The target is an FHA domain-containing protein from an unclassified Variovorax, or possibly one domain of it.

Target sequence: MKRSLIQLDHGLSKLTILPSNNVVIGRDSVCDVVVYDERVSRQHVRIAMSRYTSGILDLSSRNGLYVNGFKVKAGQLRHLDVIRIGNTRFRFFETAPVGPDSALALMQST

Starting nanobody, numbered sequentially: DVQLVESGGGSVQAGGSLRLSCAASGRTYSINFMAWFRQAPGKEREFVVAILRFDGSTSYADSVKGRFTISVDNAKDTVYLQMNSLKPEDTAVYYCAALSRDGEDYLRFNYWGLGTQVTVSS

Predicted structure:
Amino acid sequence: MKRSLIQLDHGLSKLTILPSNNVVIGRDSVCDVVVYDERVSRQHVRIAMSRYTSGILDLSSRNGLYVNGFKVKAGQLRHLDVIRIGNTRFRFFETAPVGPDSALALMQST
Amino acid sequence: DVQLVESGGGSVQAGGSLRLSCAASGRTYSINFMAWFRQAPGKEREFVVAILRFDGSTSYADSVKGRFTISVDNAKDTVYLQMNSLKPEDTAVYYCAALSRDGEDYLRFNYWGLGTQVTVSS
């Protein structure tokens, strides 16, 4: 079961297959997912996943972690949740998007 | 159907150490995160630290980073908070909290202990 992110910024749609069950997202080039956003900390959040669940943690970031508009320090991620760090938004998938209806739904983010 | 019981609070002088424990019981297999929060009199409850039980990933508040360490003993369903280099501003009631993967509000900690008092005198 592959988990993935699609970045929702206007004019940019990018699917990233998460390469492991534990990934760091941040501005630093050593992160597993690198984000080019001045409001994102060098190591901003960690997504950690098991067979049954996916979790996200704020890594003491300067500007915080938001999931579906709520500021959280730690939380569970579910399919189609929207993650915001700085000015960058991702939609989280527990399965890769498939079919044209799924692709269209992903393009219509909040 | 999850109960959390804190212990280990007490009074120490600035620079001292304390170790808090939080034992979980009931439907503990569904708990994804365990965390510590604290509340000083007249202030809002604030986040201290969280740990993802199954891989040990942690997040610390800036005010405690480098001084506090969380750990988990999954065999006992217990988390610990080692608090070193304590300061008077660490004085608070410390609450254990848990986030269950089965809860409908999966972005908010679902279960809370009654708290344990930590007092740090100068």
């Amino acid at each position: 079961m592959k988990r993935s992110l699609i970045q929702l910024d206007h004019g940019l749609s990018k699917l990233t297959i998460l390469p492991s069950n534990n990934v760091v997202i941040g501005r630093d080039s050593v992160c597993d997912v690198v984000v080019y956003d001045e409001r994102v900390s060098r190591q901003h959040v960690r997504i950690a996943m098991s067979r049954y669940t996916s979790g996200i943690l704020d890594l003491s970031s300067r500007n915080g972690l938001y999931v579906n508009g709520f500021k959280v320090k730690a939380g569970q991620l579910r399919h189609l949740d929207v993650i915001r760090i700085g000015n960058t938004r991702f939609r989280f998938f527990e399965t890769a998007p498939v079919g044209p209806d799924s692709a269209l739904a992903l393009m219509q983010s909040t | 159907d999850v109960q959390l019981v804190e212990s280990g609070g007490g009074s120490v002088q600035a620079g001292g150490s304390l170790r808090l424990s939080c034992a979980a019981s009931g439907r503990t297999y569904s708990i994804n995160f365990m965390a510590w929060f604290r509340q000083a009199p007249g202030k809002e409850r604030e986040f201290v630290v969280a740990i993802l039980r199954f891989d040990g990933s942690t997040s610390y508040a800036d005010s405690v980073k480098g001084r506090f360490t969380i750990s988990v003993d999954n065999a006992k369903d217990t988390v610990y908070l080692q608090m070193n280099s304590l300061k008077p501003e660490d004085t608070a009631v410390y609450y254990c909290a848990a986030l269950s993967r089965d809860g409908e509000d999966y972005l908010r900690f679902n279960y809370w202990g009654l708290g344990t008092q930590v007092t740090v005198s100068s």

All structures and changes in binding described here come from prediction, not measurement.

## Candidate 1: T58K/Y106K

The model suggests that T58K/Y106K leaves affinity far lower than before. In CDR3, Y106 lies against target Q76, R78 and D81 and hydrogen-bonds to N68, D81 and the Q76 backbone. T58, in CDR2, only grazes the target. The variant cannot be placed reliably, so neither lysine can be singled out. The starting design remains the incumbent.

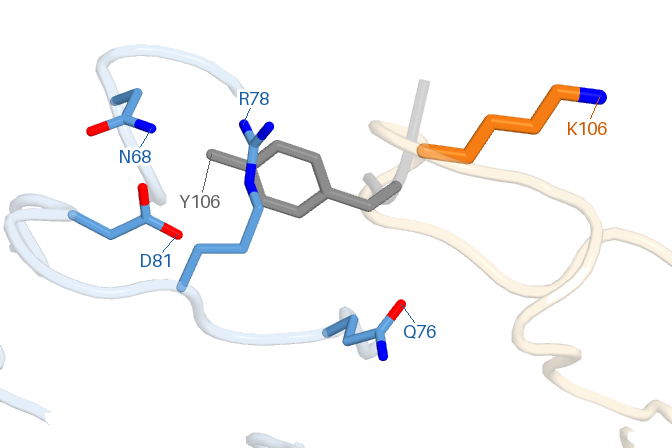
Y106K, with the old side chain gray, the new one orange, and target N68, Q76, R78 and D81 blue. Throughout, dashed lines are the polar contacts of just the one model drawn; the text goes by what most predictions agree on, which may be fewer bonds.

## Candidate 2: F33H/D55N

The F33H/D55N variant is predicted to lose affinity. In CDR1, F33 covers target G55, L57, A74 and G75, while D55 in CDR2 hydrogen-bonds to target N22. Histidine may be too polar for that greasy patch, but D55N also removes a charge, and no dependable pose emerges to separate the effects.

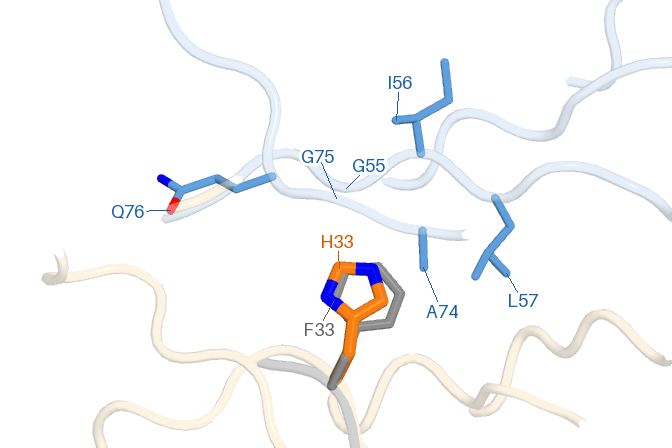
F33H beside target G55, I56, L57, A74, G75 and Q76.

## Candidate 3: L52V/S57H/Y106G

From what the model says, L52V/S57H/Y106G likely diminishes binding greatly. In CDR2, L52 rests on target A48 and S57 hydrogen-bonds to target N22. Valine shortens the first, histidine enlarges the second, and glycine removes the Y106 ring. The resulting placement is too uncertain to show which matters.

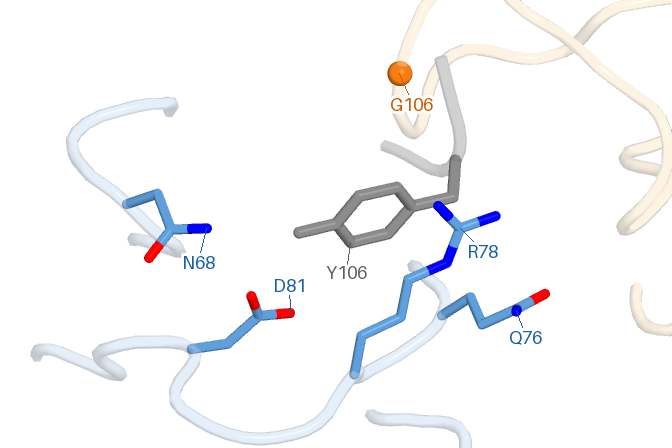
Y106G, overlaid on the earlier design's pose, near target N68, Q76, R78 and D81.

## Candidate 4: S59A/R101T/L107P

S59A/R101T/L107P renders the binder much less potent in the prediction, with no credible pose. Alanine lacks the hydroxyl that lets binder S59 bond to the target's D58 backbone. In CDR3, R101 bonds through its backbone to target R78, and L107 contacts target V67. Proline could distort this loop, though its effect is not isolated.

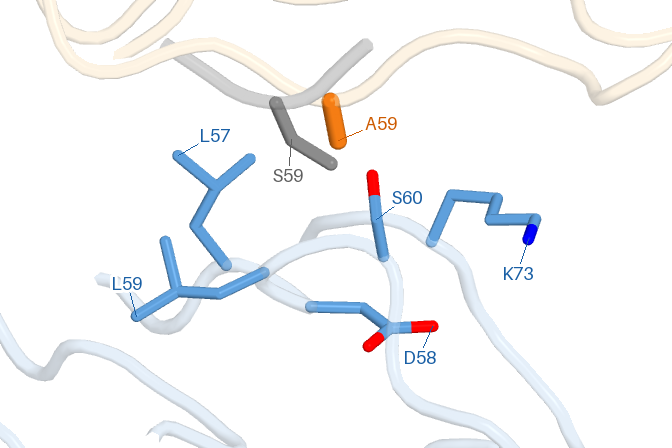
S59A among target L57, D58, L59, S60 and K73.

## Candidate 5: F109W

The model suggests that F109W leaves affinity far below the incumbent's. F109, in CDR3, only brushes target A74, yet the variant has no trustworthy pose. So light a contact does not explain the loss; perhaps this version of the loop accommodates the larger ring poorly.

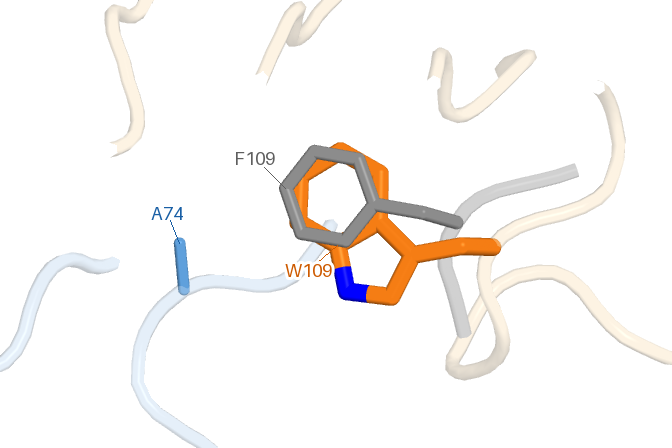
F109W near target A74.

## Candidate 6: N32S/L99I/N110Q

The N32S/L99I/N110Q variant gains predicted affinity and becomes the incumbent. In CDR1, N32 merely skims target T53, S54 and Q76, whereas the shorter serine hydrogen-bonds to Q76. In CDR3, position 99 still grazes target A74 and G75, and 110 makes no lasting contact.

Binder R101 now leans on target Q76, while L52 leaves target A48 and Y106 loses its bond to target N68. The serine's bond is a plausible contributor, but the substitutions share the credit.

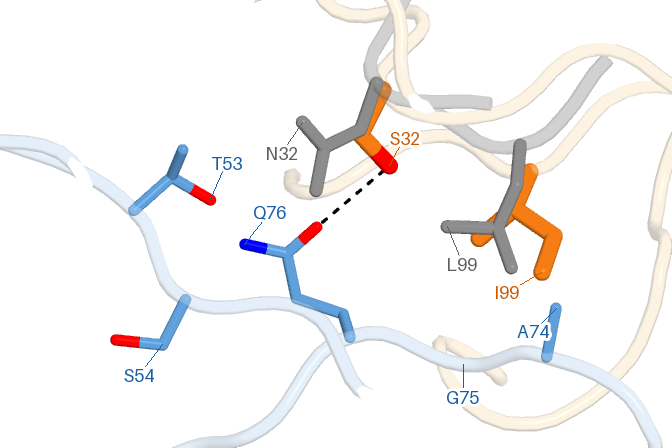
N32S and L99I with target T53, S54, A74, G75 and Q76.

## Candidate 7: F54T/L107P

According to the model, F54T/L107P likely weakens binding severely. F54, in CDR2, spreads over target A48, M49, S50 and T53, more surface than threonine could be expected to cover. Proline again replaces the leucine that meets target V67. With the pose unresolved, either could be responsible.

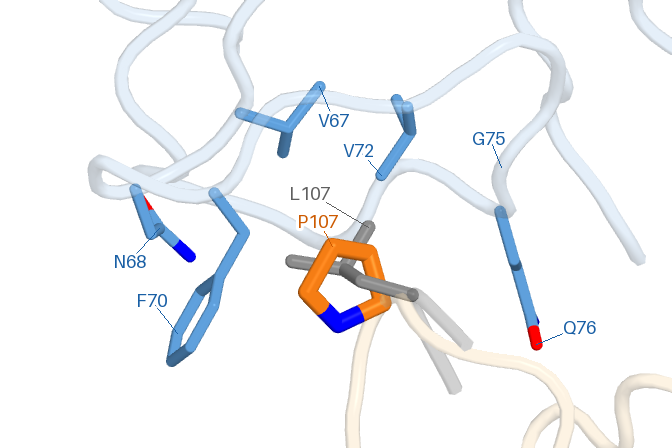
L107P beside target V67, N68, F70, V72, G75 and Q76.

## Candidate 8: G103N/F109W

G103N/F109W renders the binder more potent by prediction, and both substitutions enter the incumbent. In CDR3, N103 keeps glycine's backbone bond to target R78, and W109 still only brushes target A74. Binder S57 settles against target L57, while R101's packing and Y106's backbone bond, both with target Q76, disappear.

These contacts do not explain the gain. F109W alone fared badly in the starting design, so its effect seems to depend on N103 or on the substitutions adopted in between.

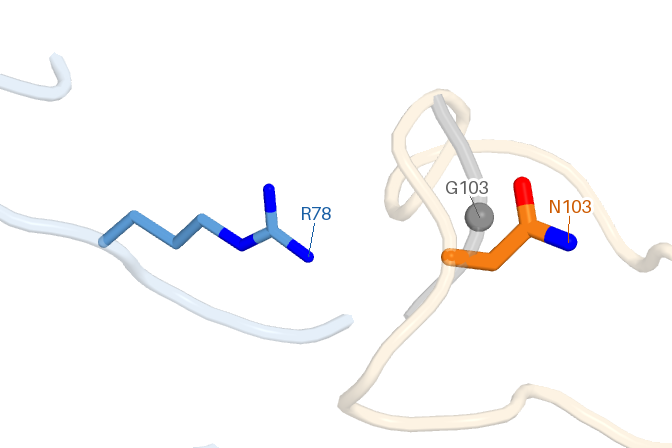
G103N next to target R78.

## Candidate 9: S32D

The model suggests that S32D leaves affinity about where it was. Aspartate gives up serine's hydrogen bond to target Q76 but bonds to and rests against target T53. One polar contact appears to offset the other, and the incumbent keeps S32.

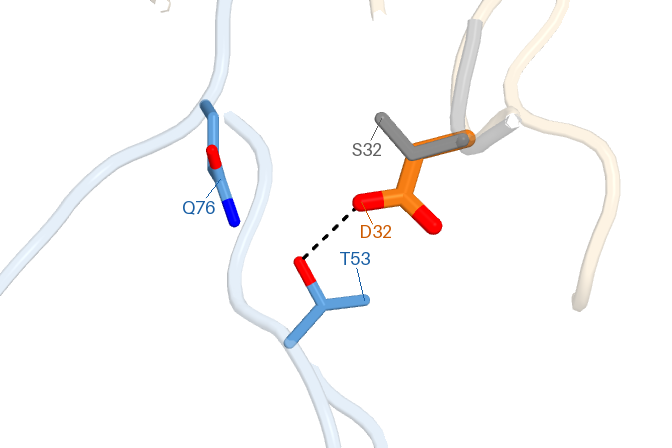
S32D with target T53 and Q76.

## Candidate 10: Y106G

The Y106G variant is expected to gain affinity and takes over as incumbent. Tyrosine's packing on target Q76, R78 and D81 goes, as does its bond to D81. In exchange, G106 restores the backbone-to-backbone bond with target Q76, and binder S59 gains a bond to the target's K73 backbone.

Glycine's flexibility may let the main chains pair more comfortably. Candidate 3's predicted loss may therefore reflect its other substitutions or its earlier background.

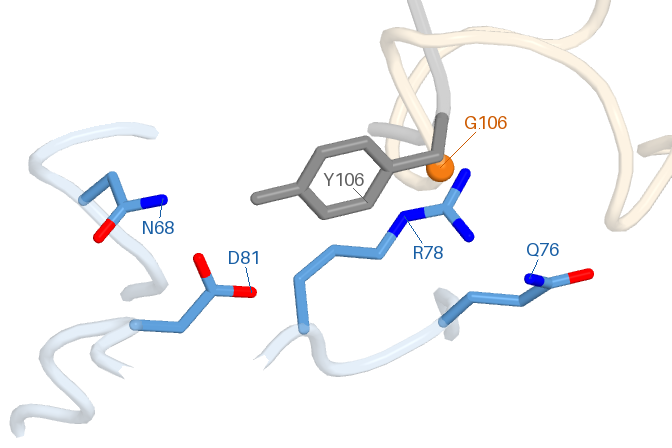
Y106G near target N68, Q76, R78 and D81.

## Candidate 11: F33M/F54A

From what the model says, F33M/F54A likely reduces binding sharply. M33 retains target A74 and G75 but loses G55 and L57, and A54 reaches only target M49. Binder L52 takes up target G55 and L57, and S32 meets target T53, but S57's packing and S59's new bond are lost. These rearrangements seem a poor replacement for two broad aromatic faces.

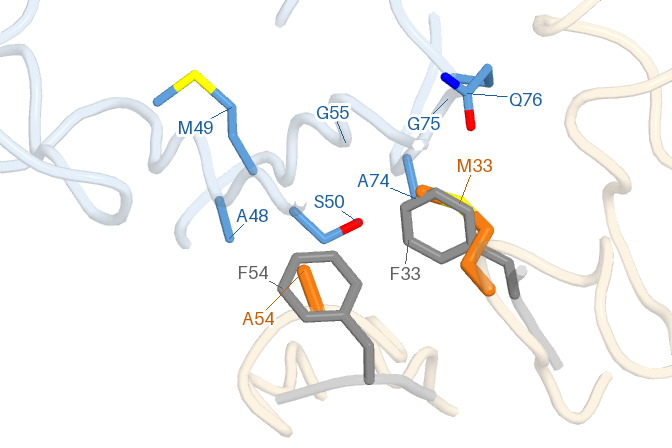
F33M and F54A with target A48, M49, S50, G55, A74, G75 and Q76.

## Candidate 12: D55T/N103Q/D105S

D55T/N103Q/D105S renders the binder far less potent in the model. T55 abandons aspartate's bond to target N22 and lies on target A48, while neighboring F54 loses target A48, M49 and S50. Positions 103 and 105 meet target R78 as before, and new bonds from binder D62 to target S60 and binder E104 to target R78 do not compensate. The disturbance in CDR2 is a likely cause, though D105S also removes a negative charge near the target's arginine.

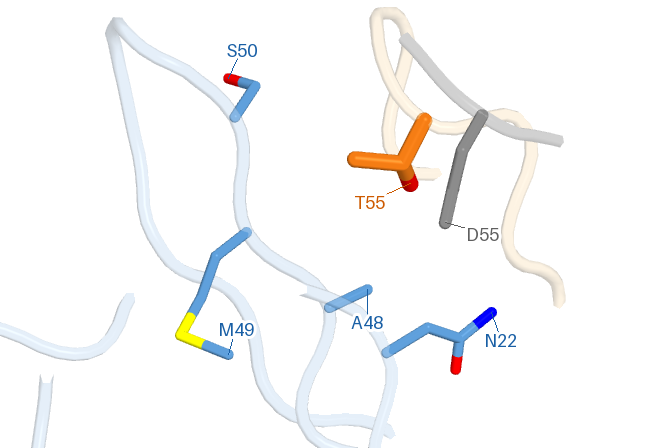
D55T beside target N22, A48, M49 and S50.

## Candidate 13: R101D/G106D

The model suggests that R101D/G106D leaves affinity much lower, and it finds no convincing pose. Both binder positions bond through their backbones, 101 to target R78 and 106 to target Q76. Aspartate could in principle keep those bonds, so the added negative charge or lost glycine flexibility may be unsettling CDR3.

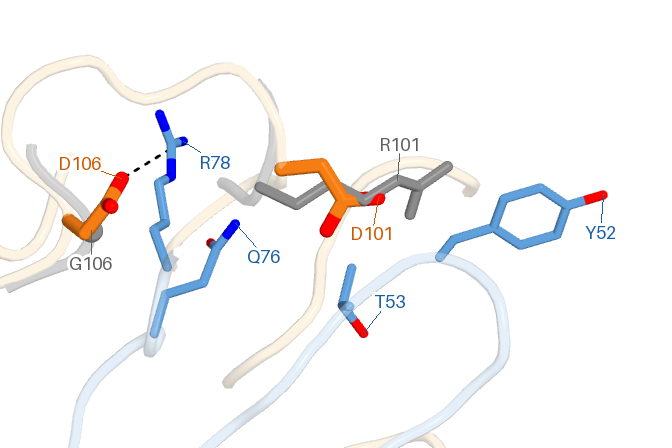
R101D and G106D with target Y52, T53, Q76 and R78.

## Candidate 14: F33L/A50Y/R101F

The F33L/A50Y/R101F variant suffers a large predicted loss of affinity. Leucine removes the flat ring over the target's L57 patch, tyrosine adds bulk where binder A50 just reaches target A74, and phenylalanine replaces the charged R101. Poorer packing and crowding are both possible, but the pose is too doubtful to tell.

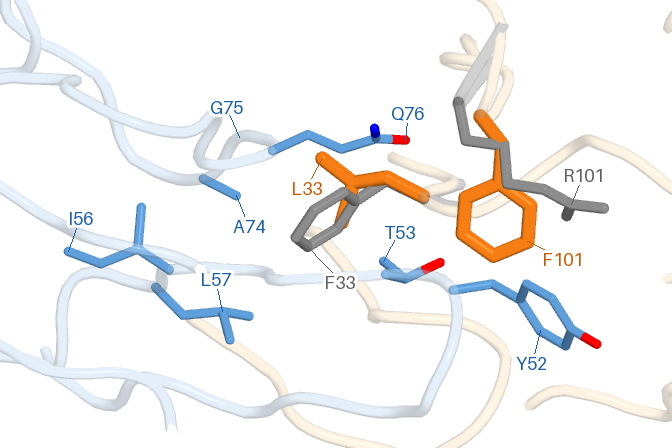
F33L and R101F, overlaid on the earlier design's pose, with target Y52, T53, I56, L57, A74, G75 and Q76.

## Candidate 15: F33Y/F54V/R101I

By the model's account, F33Y/F54V/R101I likely diminishes binding greatly, and no reliable placement is found. Tyrosine brings a hydroxyl to the target's nonpolar L57 patch, valine offers less surface toward target A48 and M49, and branched isoleucine could constrain the backbone that bonds to target R78. Their effects cannot be separated.

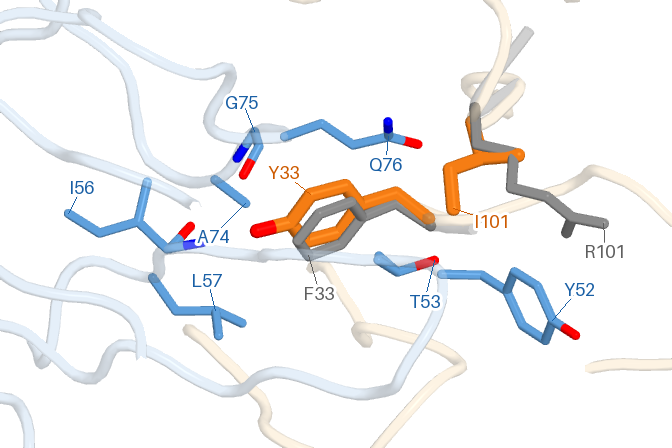
F33Y and R101I, overlaid on the earlier design's pose, with target Y52, T53, I56, L57, A74, G75 and Q76.

## Candidate 16: S100G/G106Y

S100G/G106Y renders the binder much less potent in the computation. Position 100 grazes target Q76 either way. Tyrosine recovers its contacts with target Q76, R78 and D81, but the backbone pairing with Q76 and binder S59's bond to target K73 vanish. This mirrors candidate 10 and again suggests that main-chain fit outweighs the ring, although S100G may contribute.

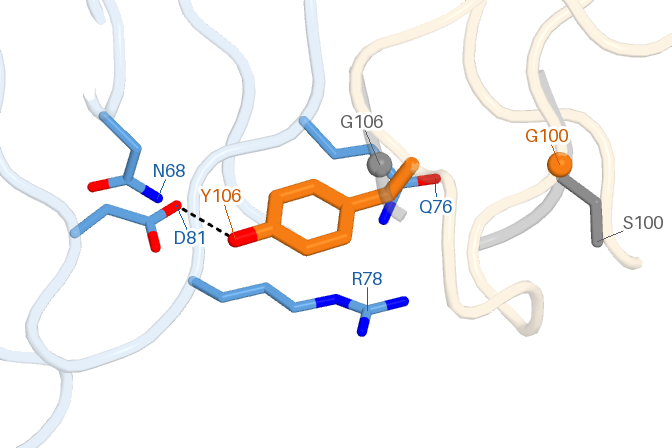
G106Y and S100G near target N68, Q76, R78 and D81.

## What the target wants

The best design is candidate 10, which carries N32S/L99I/G103N/Y106G/F109W/N110Q. It has a confidently modelled interface and is predicted to bind far better than the starting nanobody.

Final sequence: DVQLVESGGGSVQAGGSLRLSCAASGRTYSISFMAWFRQAPGKEREFVVAILRFDGSTSYADSVKGRFTISVDNAKDTVYLQMNSLKPEDTAVYYCAAISRDNEDGLRWQYWGLGTQVTVSS

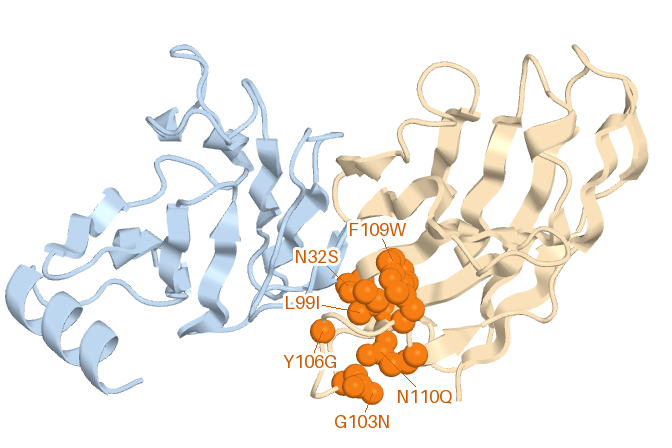
The final complex, with the target pale blue, the binder pale orange and side chains that differ from the start as orange spheres.

The predictions favor phenylalanine at binder 33, over target G55, L57, A74 and G75, and at binder 54, over target A48, M49, S50 and T53. Binder L107 adds nonpolar contact with target V67, V72 and G75, as does L52 with target A48. Around these, the favored side chains are small and polar: serine or aspartate at 32, D55 for target N22, and S59 for the target backbone at D58 and K73. Framework F47 meets target K73, and framework Y60 and K65 bond to target S60.

CDR3 also binds through its main chain, with R101 and N103 bonding to target R78, and G106, the only gain isolated to one substitution, pairing with target Q76. W109 is favored only in combination. The predictions discourage replacing F33, F54, D55 or R101, putting proline at 107, or restoring bulk at 106, although each of these was tried only alongside other substitutions.